# A nanobody interface with a nucleotidyltransferase domain

The target is a polymerase beta nucleotidyltransferase domain-containing protein from the Bacteroidota/Chlorobiota group.

Target sequence: MILSDTEKENIIRVISRKIDGRLKIFIYGSRIRNIASKESDIDILILSEKTISNEAIRKIKIELSESLGGTKIDIVQSTFDSKSPFVQLIEDDAVLIWERT

Starting nanobody, numbered sequentially along the chain: QVQLVETGGGLVQAGGSLRLSCAASGNISDIYFIGWFRQAPGKQRELVAAIRGEYIRFYADSVKGRFTISRDNTKGSVYLQMNSLKPEDTAVYYCAAVRASNLNSPYIYWGRGTQVTVSS

Predicted complex (target, then binder):
């Protein structure tokens, strides 16, 4: 995974303090594959107890991008009870970086 | 208002290949994923493959290694190359576009579908 320990810690800190309850944070996309660079987007999947508001997502993206040198942050979200087939497909190709029960 | 038009379906022998195309038009600026679903008679519609951007591609386990999703950057078309086809792949294949990054209640635009029939 092309993501430093410091970058992972920043991602976890910014997301986890804004979201209550059960939470999982995954990285997916080019950063997991051998085709990414440090300039590549950071693709994040969040699984949470409740849907996260659009405003909260926007604030998370802004804060993360600023702390990570202006890198574009992309967030998809779902809840643990989701029936969406897209969640399963993303999760199968993702790396869990942090969770809270 | 997104319109999706599928082409490339047909009848093929088992082991054969088909290439499906999806042309998307309308207000497509907010499309997050484009993908292919299929529905066999009497079964629920299932996601087969999806694409986002240059690097993100997903496949159902049943088609991994046989199907390839791709995009033509010059035309904006999305393709599904289907190789080593099996009778179990027989279905109506739908192009679908997902507008939102919240996957709990995705707004999905659907094409009209194209029939793929794989004979033994």
């Amino acid at each position: 995974m092309i993501l430093s320990d410091t970058e992972k810690e920043n991602i976890i800190r910014v997301i986890s303090r804004k979201i209550d309850g059960r939470l999982k944070i995954f990285i997916y996309g080019s950063r997991i594959r051998n085709i990414a660079s440090k300039e590549s987007d950071i693709d994040i999947l969040i699984l949470s107890e409740k849907t996260i508001s659009n405003e909260a997502i926007r604030k998370i993206k802004i804060e993360l991008s600023e702390s990570l040198g202006g890198t574009k942050i992309d967030i998809v979200q779902s809840t643990f009870d989701s029936k969406s087939p897209f969640v399963q497909l993303i999760e199968d190709d993702a790396v869990l970086i942090w969770e809270r029960t | 208002q997104v319109q999706l038009v599928e082409t490339g379906g047909g009848l093929v022998q088992a082991g054969g290949s088909l290439r499906l195309s999806c042309a998307a038009s309308g207000n497509i600026s907010d499309i997050y994923f484009i993908g292919w679903f299929r529905q066999a008679p009497g079964k629920q519609r299932e996601l087969v493959a999806a694409i986002r951007g240059e690097y993100i591609r997903f496949y159902a386990d049943s088609v991994k290694g046989r199907f390839t999703i791709s995009r033509d950057n010059t035309k904006g078309s999305v393709y599904l190359q289907m190789n080593s086809l099996k009778p179990e792949d027989t279905a109506v294949y739908y192009c679908a576009a997902v507008r939102a990054s919240n996957l709990n209640s995705p707004y999905i635009y659907w094409g009209r579908g194209t029939q793929v029939t794989v004979s033994s």

All structures and binding outcomes here are computed predictions, with no affinity measurements behind them.

## CDR2 and the target's aspartates

The first candidate changed the binder's arginine 52 to lysine. This CDR2 arginine formed salt bridges with the target's Asp43 and Asp74. Predicted binding improved. Lys52 preserved the bridges and also lay against the target's Tyr28, suggesting that a slimmer positive side chain fitted this acidic site better. The replacement was carried forward.

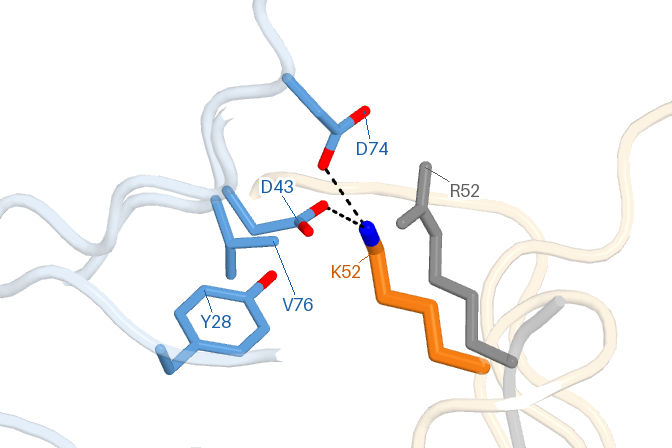
Arginine 52 to lysine near target Tyr28, Asp43 and Asp74, with the old side chain gray, the new one orange and target residues blue. In every panel, a dashed line is a polar contact in that particular model; the text counts only contacts that most of the models share.

## CDR3 and its partners in CDR2

In CDR3, leucine 103 to aspartate was paired with asparagine 104 to tyrosine. Leu103 touched the target's Val76, Phe86 and Val87 and made a backbone hydrogen bond with Gln77; Asn104 hydrogen-bonded to target Thr51, Ser78 and Thr79. Predicted binding fell far below the best design so far. No reliable complex emerged. Burying a charge among hydrophobic groups is costly, though the bulky tyrosine may also have contributed.

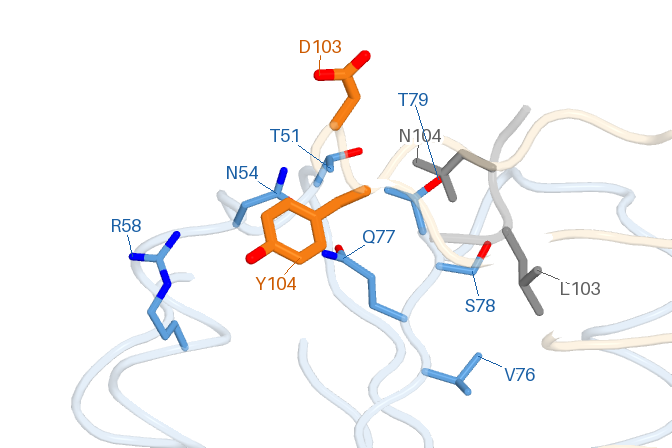
Aspartate 103 and tyrosine 104 laid onto the earlier pose, near target Val76, Gln77, Ser78 and Thr79.

Next came isoleucine 56 to proline and leucine 103 to phenylalanine. CDR2's Ile56 rested on the target's Tyr28 and Gly29, while Leu103 occupied its hydrophobic patch. The predicted effect was a large loss. The binder could not be placed with confidence; proline may have distorted CDR2, or phenylalanine may have overcrowded the patch.

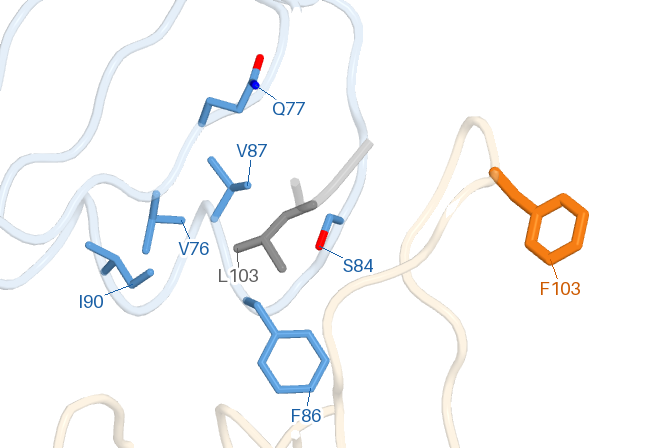
Leucine 103 to phenylalanine laid onto the earlier pose, near target Val76, Phe86 and Val87.

Asparagine 104 to aspartate, on its own, altered the side chain bonded to the target's Thr51, Ser78 and Thr79. In silico, it looked like a wash. Asp104 still bonded to Ser78 and the Thr79 backbone, and reached Ser82 instead of Thr51. These hydroxyl-bearing target residues apparently accepted either partner. Asn104 stayed.

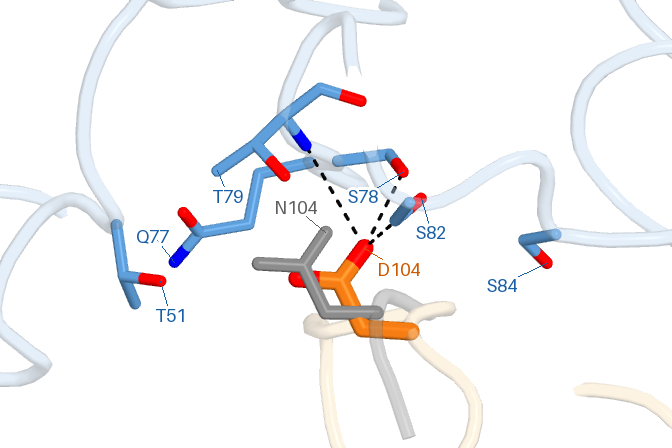
Asparagine 104 to aspartate near target Thr51, Ser78, Thr79 and Ser82.

The binder was then changed by lysine 52 to arginine and leucine 103 to asparagine, at the aspartate salt bridges and the hydrophobic patch respectively. What followed was a severe predicted impairment. No dependable pose was found. Because the starting design had docked with Arg52, suspicion fell mainly on the polar residue at 103.

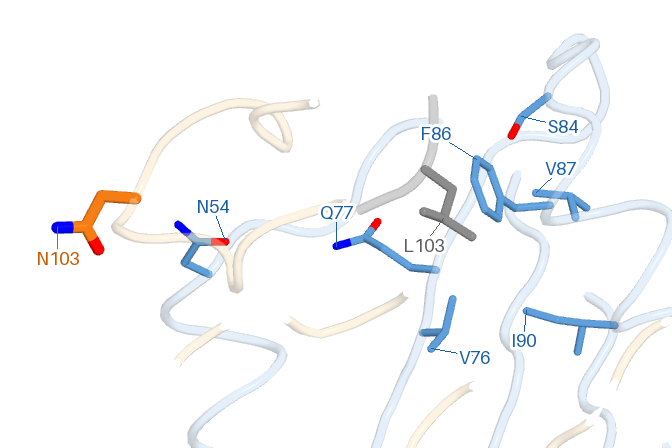
Leucine 103 to asparagine laid onto the earlier pose, near target Val76, Phe86 and Val87.

Another candidate combined lysine 52 to asparagine with asparagine 104 to glycine, replacing the partners of the target's aspartates and of its Ser78 and Thr79. It was predicted to stick far less well than the best design so far. Its placement was unresolved. Lost charge pairing and a floppier CDR3 were both plausible causes.

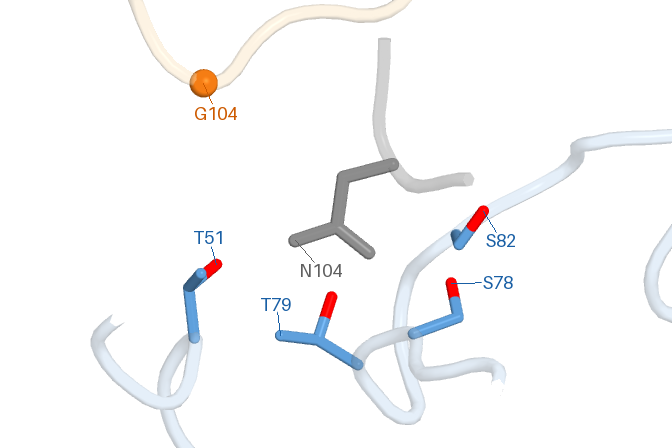
Asparagine 104 to glycine laid onto the earlier pose, near target Thr51, Ser78 and Thr79.

Serine 105 to proline and proline 106 to alanine changed CDR3 residues that had no steady contact with the target. Modelled binding improved. Pro105 met the target's Ser84, Ala106 made no lasting contact, and the binder's Ile108 took over from its Leu47 against target Pro85 and Phe86. Shifting the proline may have favored a better-fitting loop shape. Both replacements were kept.

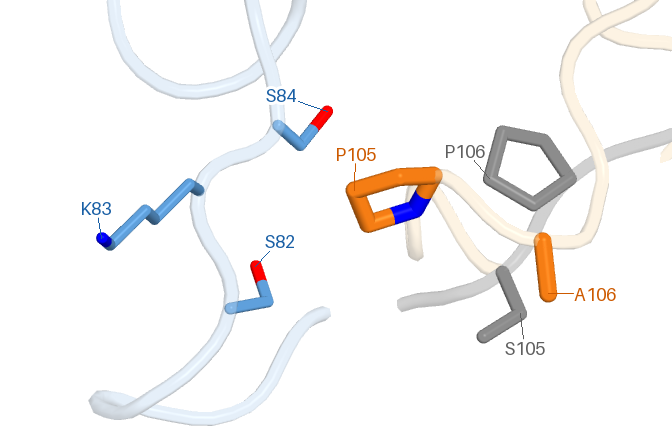
Serine 105 to proline and proline 106 to alanine near target Ser82, Lys83 and Ser84.

Isoleucine 56 to threonine came with serine 101 to threonine. Ile56 lay on the target's Tyr28 and Gly29, and CDR3's Ser101 shared a backbone hydrogen bond with target Gln77. Predicted binding was greatly reduced. Thr56 held no steady contact, Thr101 only grazed Gln77, and the binder's Arg57 lost its backbone bond to target Arg33. Both loops seemed to loosen, so neither replacement could be singled out.

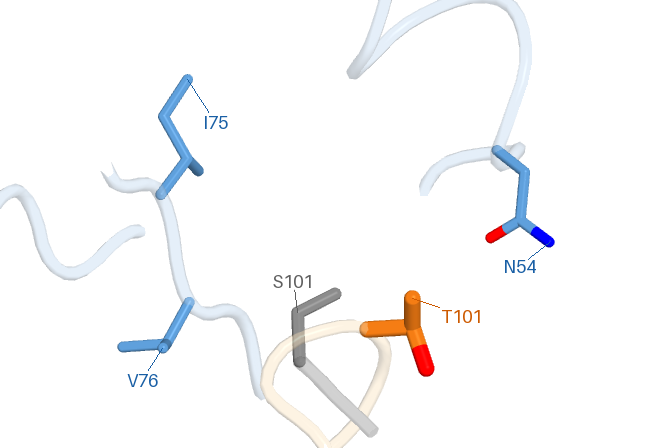
Serine 101 to threonine near target Asn54, Ile75 and Val76.

## Around the target's hydrophobic patch

Phenylalanine 58 to leucine was tried with leucine 103 to isoleucine. CDR2's Phe58 touched the target's Tyr28, Leu89 and Ile90; Leu103 now had backbone bonds to both target Gln77 and Ser84. The predicted effect was weaker binding. Leu58 traded Tyr28 for Asp93, while Ile103 kept the hydrophobic contacts but lost those bonds, possibly loosening CDR3.

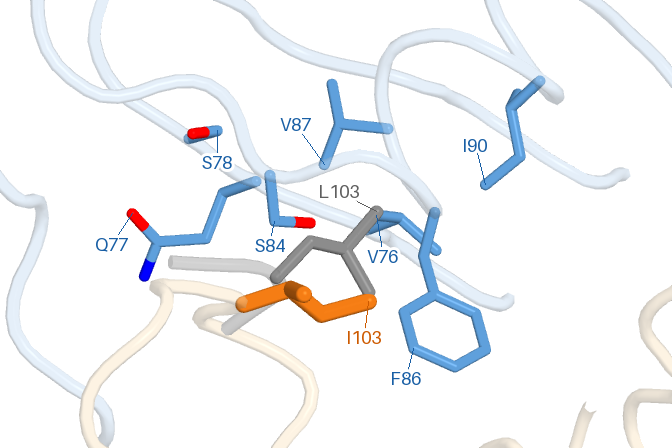
Leucine 103 to isoleucine near target Val76, Gln77, Ser84 and Phe86.

Arginine 57 to serine and serine 101 to glycine involved binder residues whose backbones bonded to the target's Arg33 and Gln77, respectively. Computationally, this looked like a draw. Both bonds survived, as might be expected of interactions that need no side chain. Neither replacement was adopted.

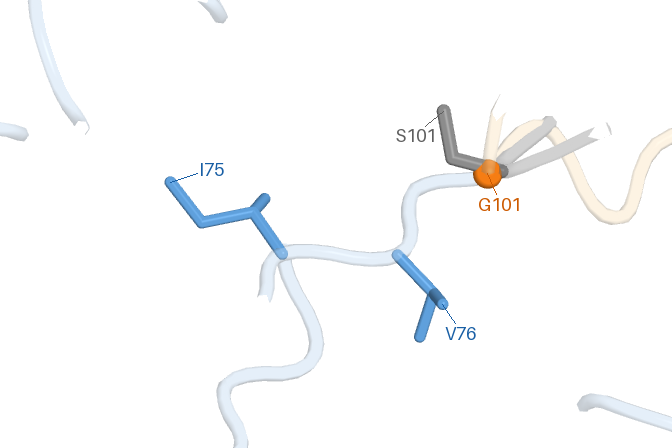
Serine 101 to glycine near target Ile75 and Val76.

Leucine 103 to isoleucine was then made alone, at the contact with the target's Val76, Phe86 and Val87. What followed was a predicted impairment. Ile103 retained all of leucine's partners, including the backbone bonds, so the contacts did not explain the loss. Branching closer to the backbone may have made a poorer fit.

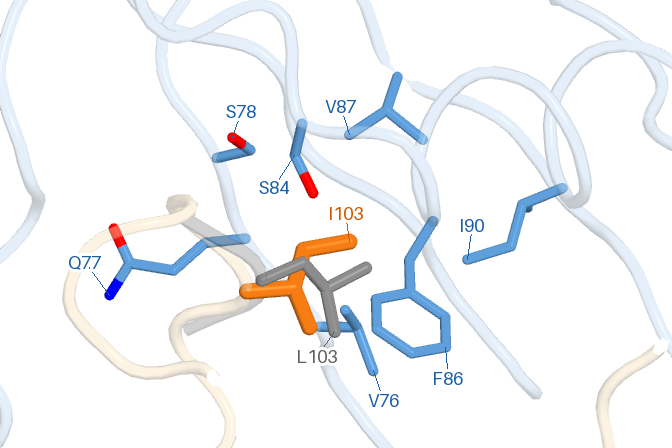
Leucine 103 to isoleucine near target Val76, Phe86 and Val87.

In CDR1, tyrosine 32 to asparagine accompanied phenylalanine 33 to leucine. Tyr32 touched the target's Val76, and Phe33 its Phe86 and Ile90. This binder was predicted to stick about as well as the best design so far. Asn32 merely brushed target Asp74, and Leu33 kept only Phe86, suggesting that neither ring was essential. The pair was not retained.

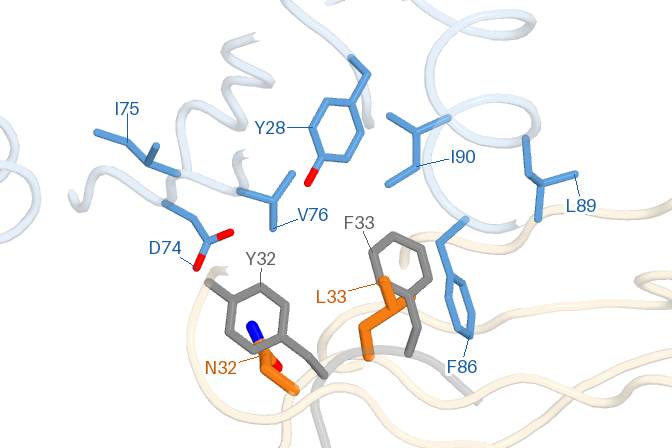
Tyrosine 32 to asparagine and phenylalanine 33 to leucine near target Asp74, Val76, Phe86 and Ile90.

Isoleucine 56 to serine shortened the side chain resting on the target's Tyr28 and Gly29. Predicted binding worsened. Ser56 found no steady partner, and the binder's Phe58 lost target Ile90. As with threonine, a small polar group seemed unable to cover this surface.

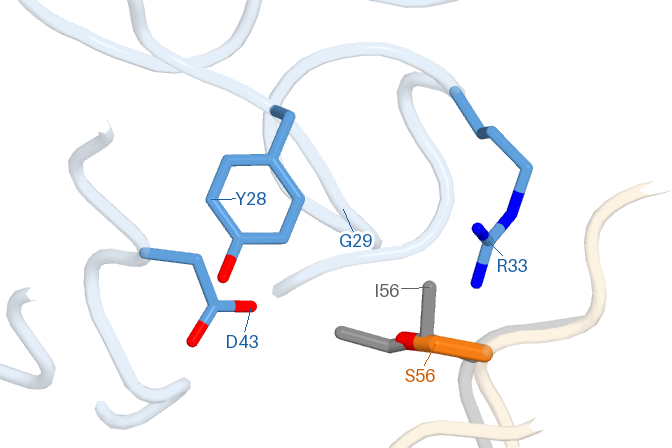
Isoleucine 56 to serine near target Tyr28 and Gly29.

Asparagine 104 to aspartate was revisited in the loop containing Pro105, where Asn104 only skimmed the target's Ser78 and Ser82. Computed binding was essentially unchanged. Asp104 hydrogen-bonded to both serines and the target's Thr79 backbone, but the cost of stripping water from a charge may have offset those bonds. Asn104 again stayed.

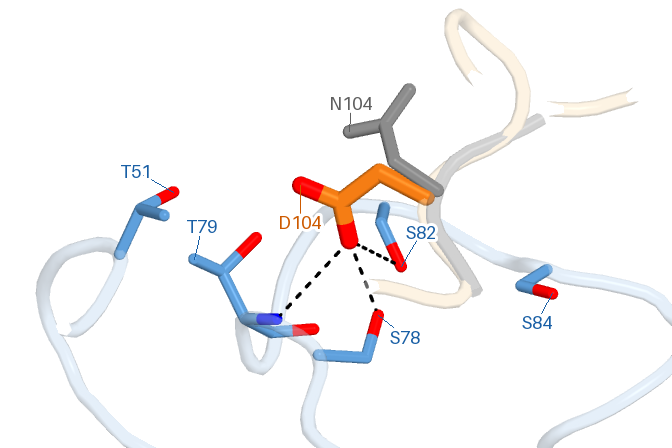
Asparagine 104 to aspartate near target Ser78, Thr79 and Ser82.

Phenylalanine 58 to threonine replaced the ring lying against the target's Tyr28, Leu89 and Ile90. The predicted effect was a large drop. Of those partners Thr58 reached only Leu89, and the neighboring Arg57 lost its backbone bond to target Arg33. Threonine was probably too small and polar for this site.

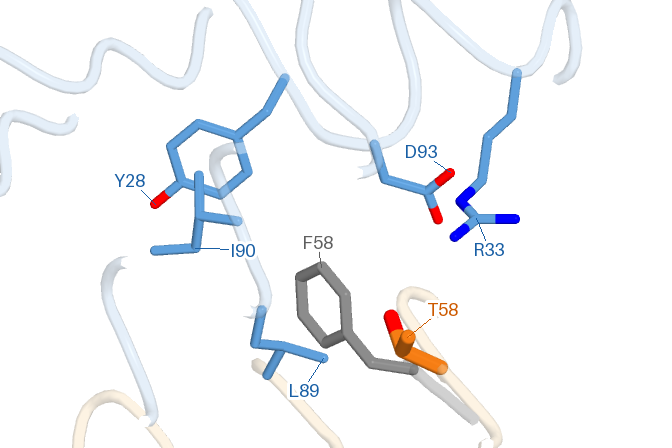
Phenylalanine 58 to threonine near target Tyr28, Leu89 and Ile90.

## Contacts across the three loops

Tyrosine 32 to lysine was combined with phenylalanine 58 to leucine. Tyr32 touched the target's Val76, and Phe58 its Tyr28, Leu89 and Ile90. In silico, this looked like an upgrade. Lys32 kept Val76 and formed a salt bridge with target Asp74, despite sitting near the like-charged target Lys61. Leu58 held Leu89 and Ile90, and the binder's Leu47 and Ala50 regained target Phe86. The new charge pair was a plausible cause, although neither replacement was tested alone. Both were carried forward.

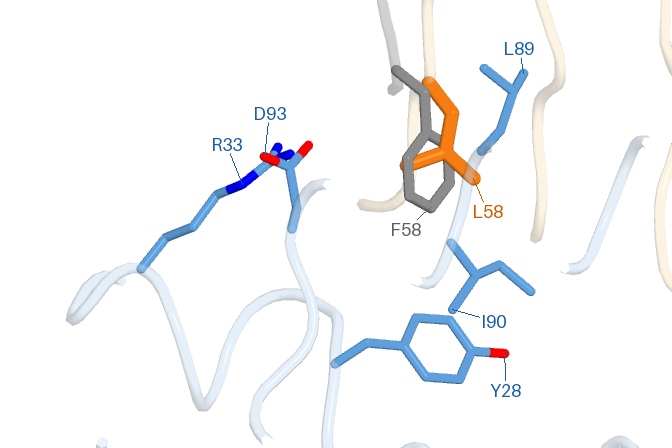
Phenylalanine 58 to leucine near target Tyr28, Leu89 and Ile90.

The binder was next changed by valine 98 to isoleucine, at a CDR3 position touching the target's Phe86. The predicted result was impairment. Ile98 still met Phe86, but the binder's Leu103 no longer did, and Ser101 lost a hydrogen bond to target Gln77 while gaining Asn54 and Ile57. The extra bulk may have displaced the loop.

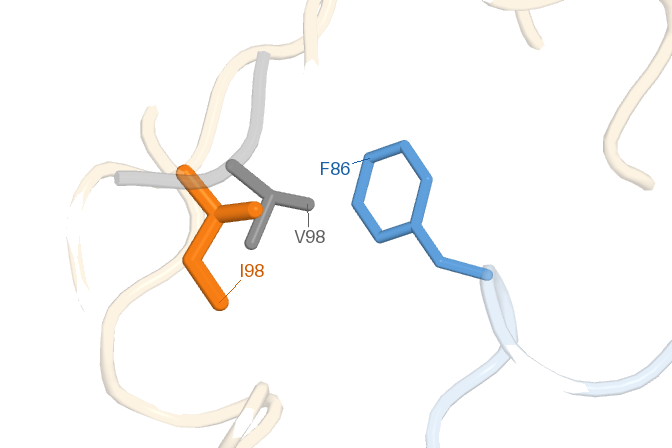
Valine 98 to isoleucine beside target Phe86.

Arginine 57 to tyrosine was paired with leucine 103 to arginine. Arg57 made only slight contact with the target's Arg33, whereas Leu103 sat against Val76, Phe86 and Val87. This candidate was predicted to stick far worse than the best design so far. No credible pose resulted. A long, charged residue in the hydrophobic patch was the likelier cause, though it was not isolated.

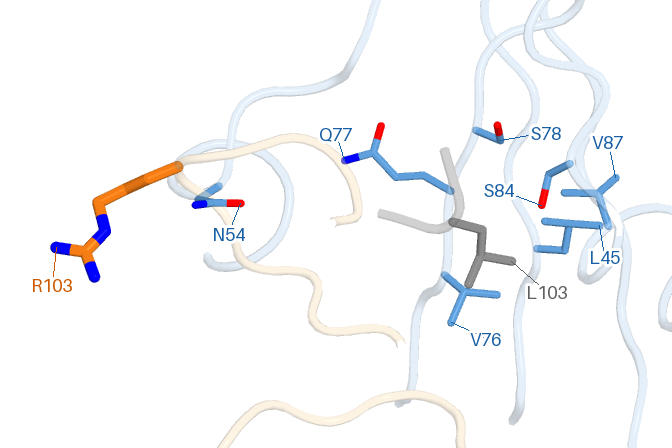
Leucine 103 to arginine laid onto the earlier pose, near target Val76, Gln77 and Val87.

Isoleucine 56 to leucine came with asparagine 104 to aspartate. Ile56 now touched the target's Tyr28, Gly29 and Asp43, while Asn104 lightly met the stretch around target Ser78. Modelled binding worsened. Leu56 lost Asp43, Asp104 bonded to the serines as before, and the binder's Ser101 lost a hydrogen bond to target Gln77. Since Asp104 had been neutral in earlier designs, leucine's shape was the stronger suspect.

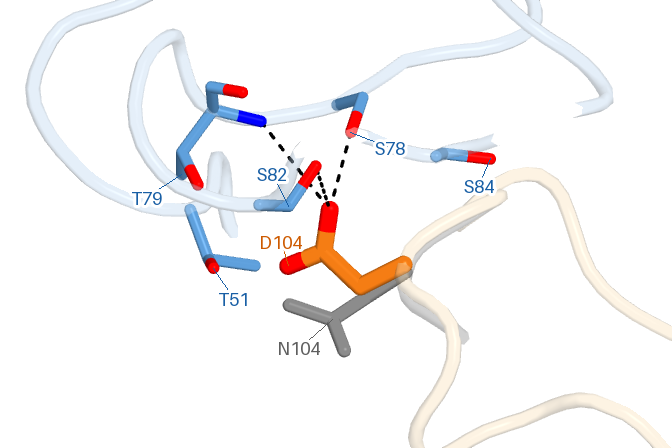
Asparagine 104 to aspartate near target Ser78, Thr79 and Ser82.

## What the target wants from a binder

The best design overall carried tyrosine 32 to lysine, arginine 52 to lysine, phenylalanine 58 to leucine, serine 105 to proline and proline 106 to alanine. It was predicted to bind far better than the start, with a confidently modelled interface.

Final sequence: QVQLVETGGGLVQAGGSLRLSCAASGNISDIKFIGWFRQAPGKQRELVAAIKGEYIRLYADSVKGRFTISRDNTKGSVYLQMNSLKPEDTAVYYCAAVRASNLNPAYIYWGRGTQVTVSS

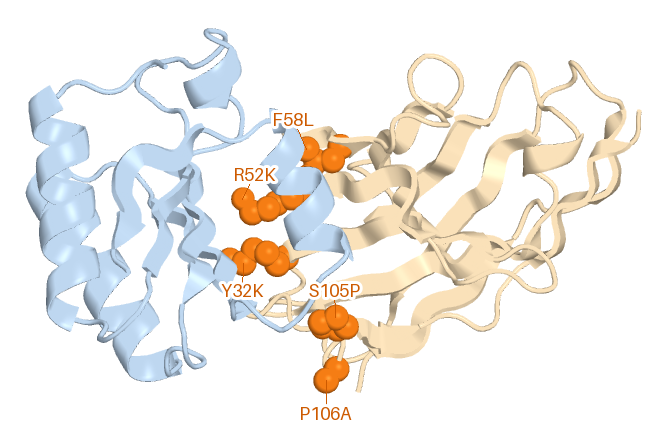
The final complex, with the target pale blue, the binder pale orange and side chains differing from the start as orange spheres.

The predictions favored hydrophobic cover for the target's Phe86 and its neighbors, supplied by binder Phe33, Val98, Leu103 and Ile108 together with Phe37, Leu47 and Ala50. Position 103 was demanding: every candidate lacking leucine there fared worse. In CDR2, they favored isoleucine at 56 against target Tyr28 and Gly29, and leucine or phenylalanine at 58 against Leu89 and Ile90.

The target's Asp43 and Asp74 suited positive partners, with lysine at binder position 52 and, less certainly, at 32. The favored CDR3 kept backbone bonds from 101 and 103 to target Gln77 and carried Pro105 with Ala106. Position 104 tolerated asparagine or aspartate, and extra hydrogen bonds there brought no predicted gain.

The predictions argued against small polar residues at 56 or 58, extra bulk at 98, and isoleucine at 103. Polar, charged or aromatic residues at 103 also looked worth avoiding, although they were seen only in paired replacements.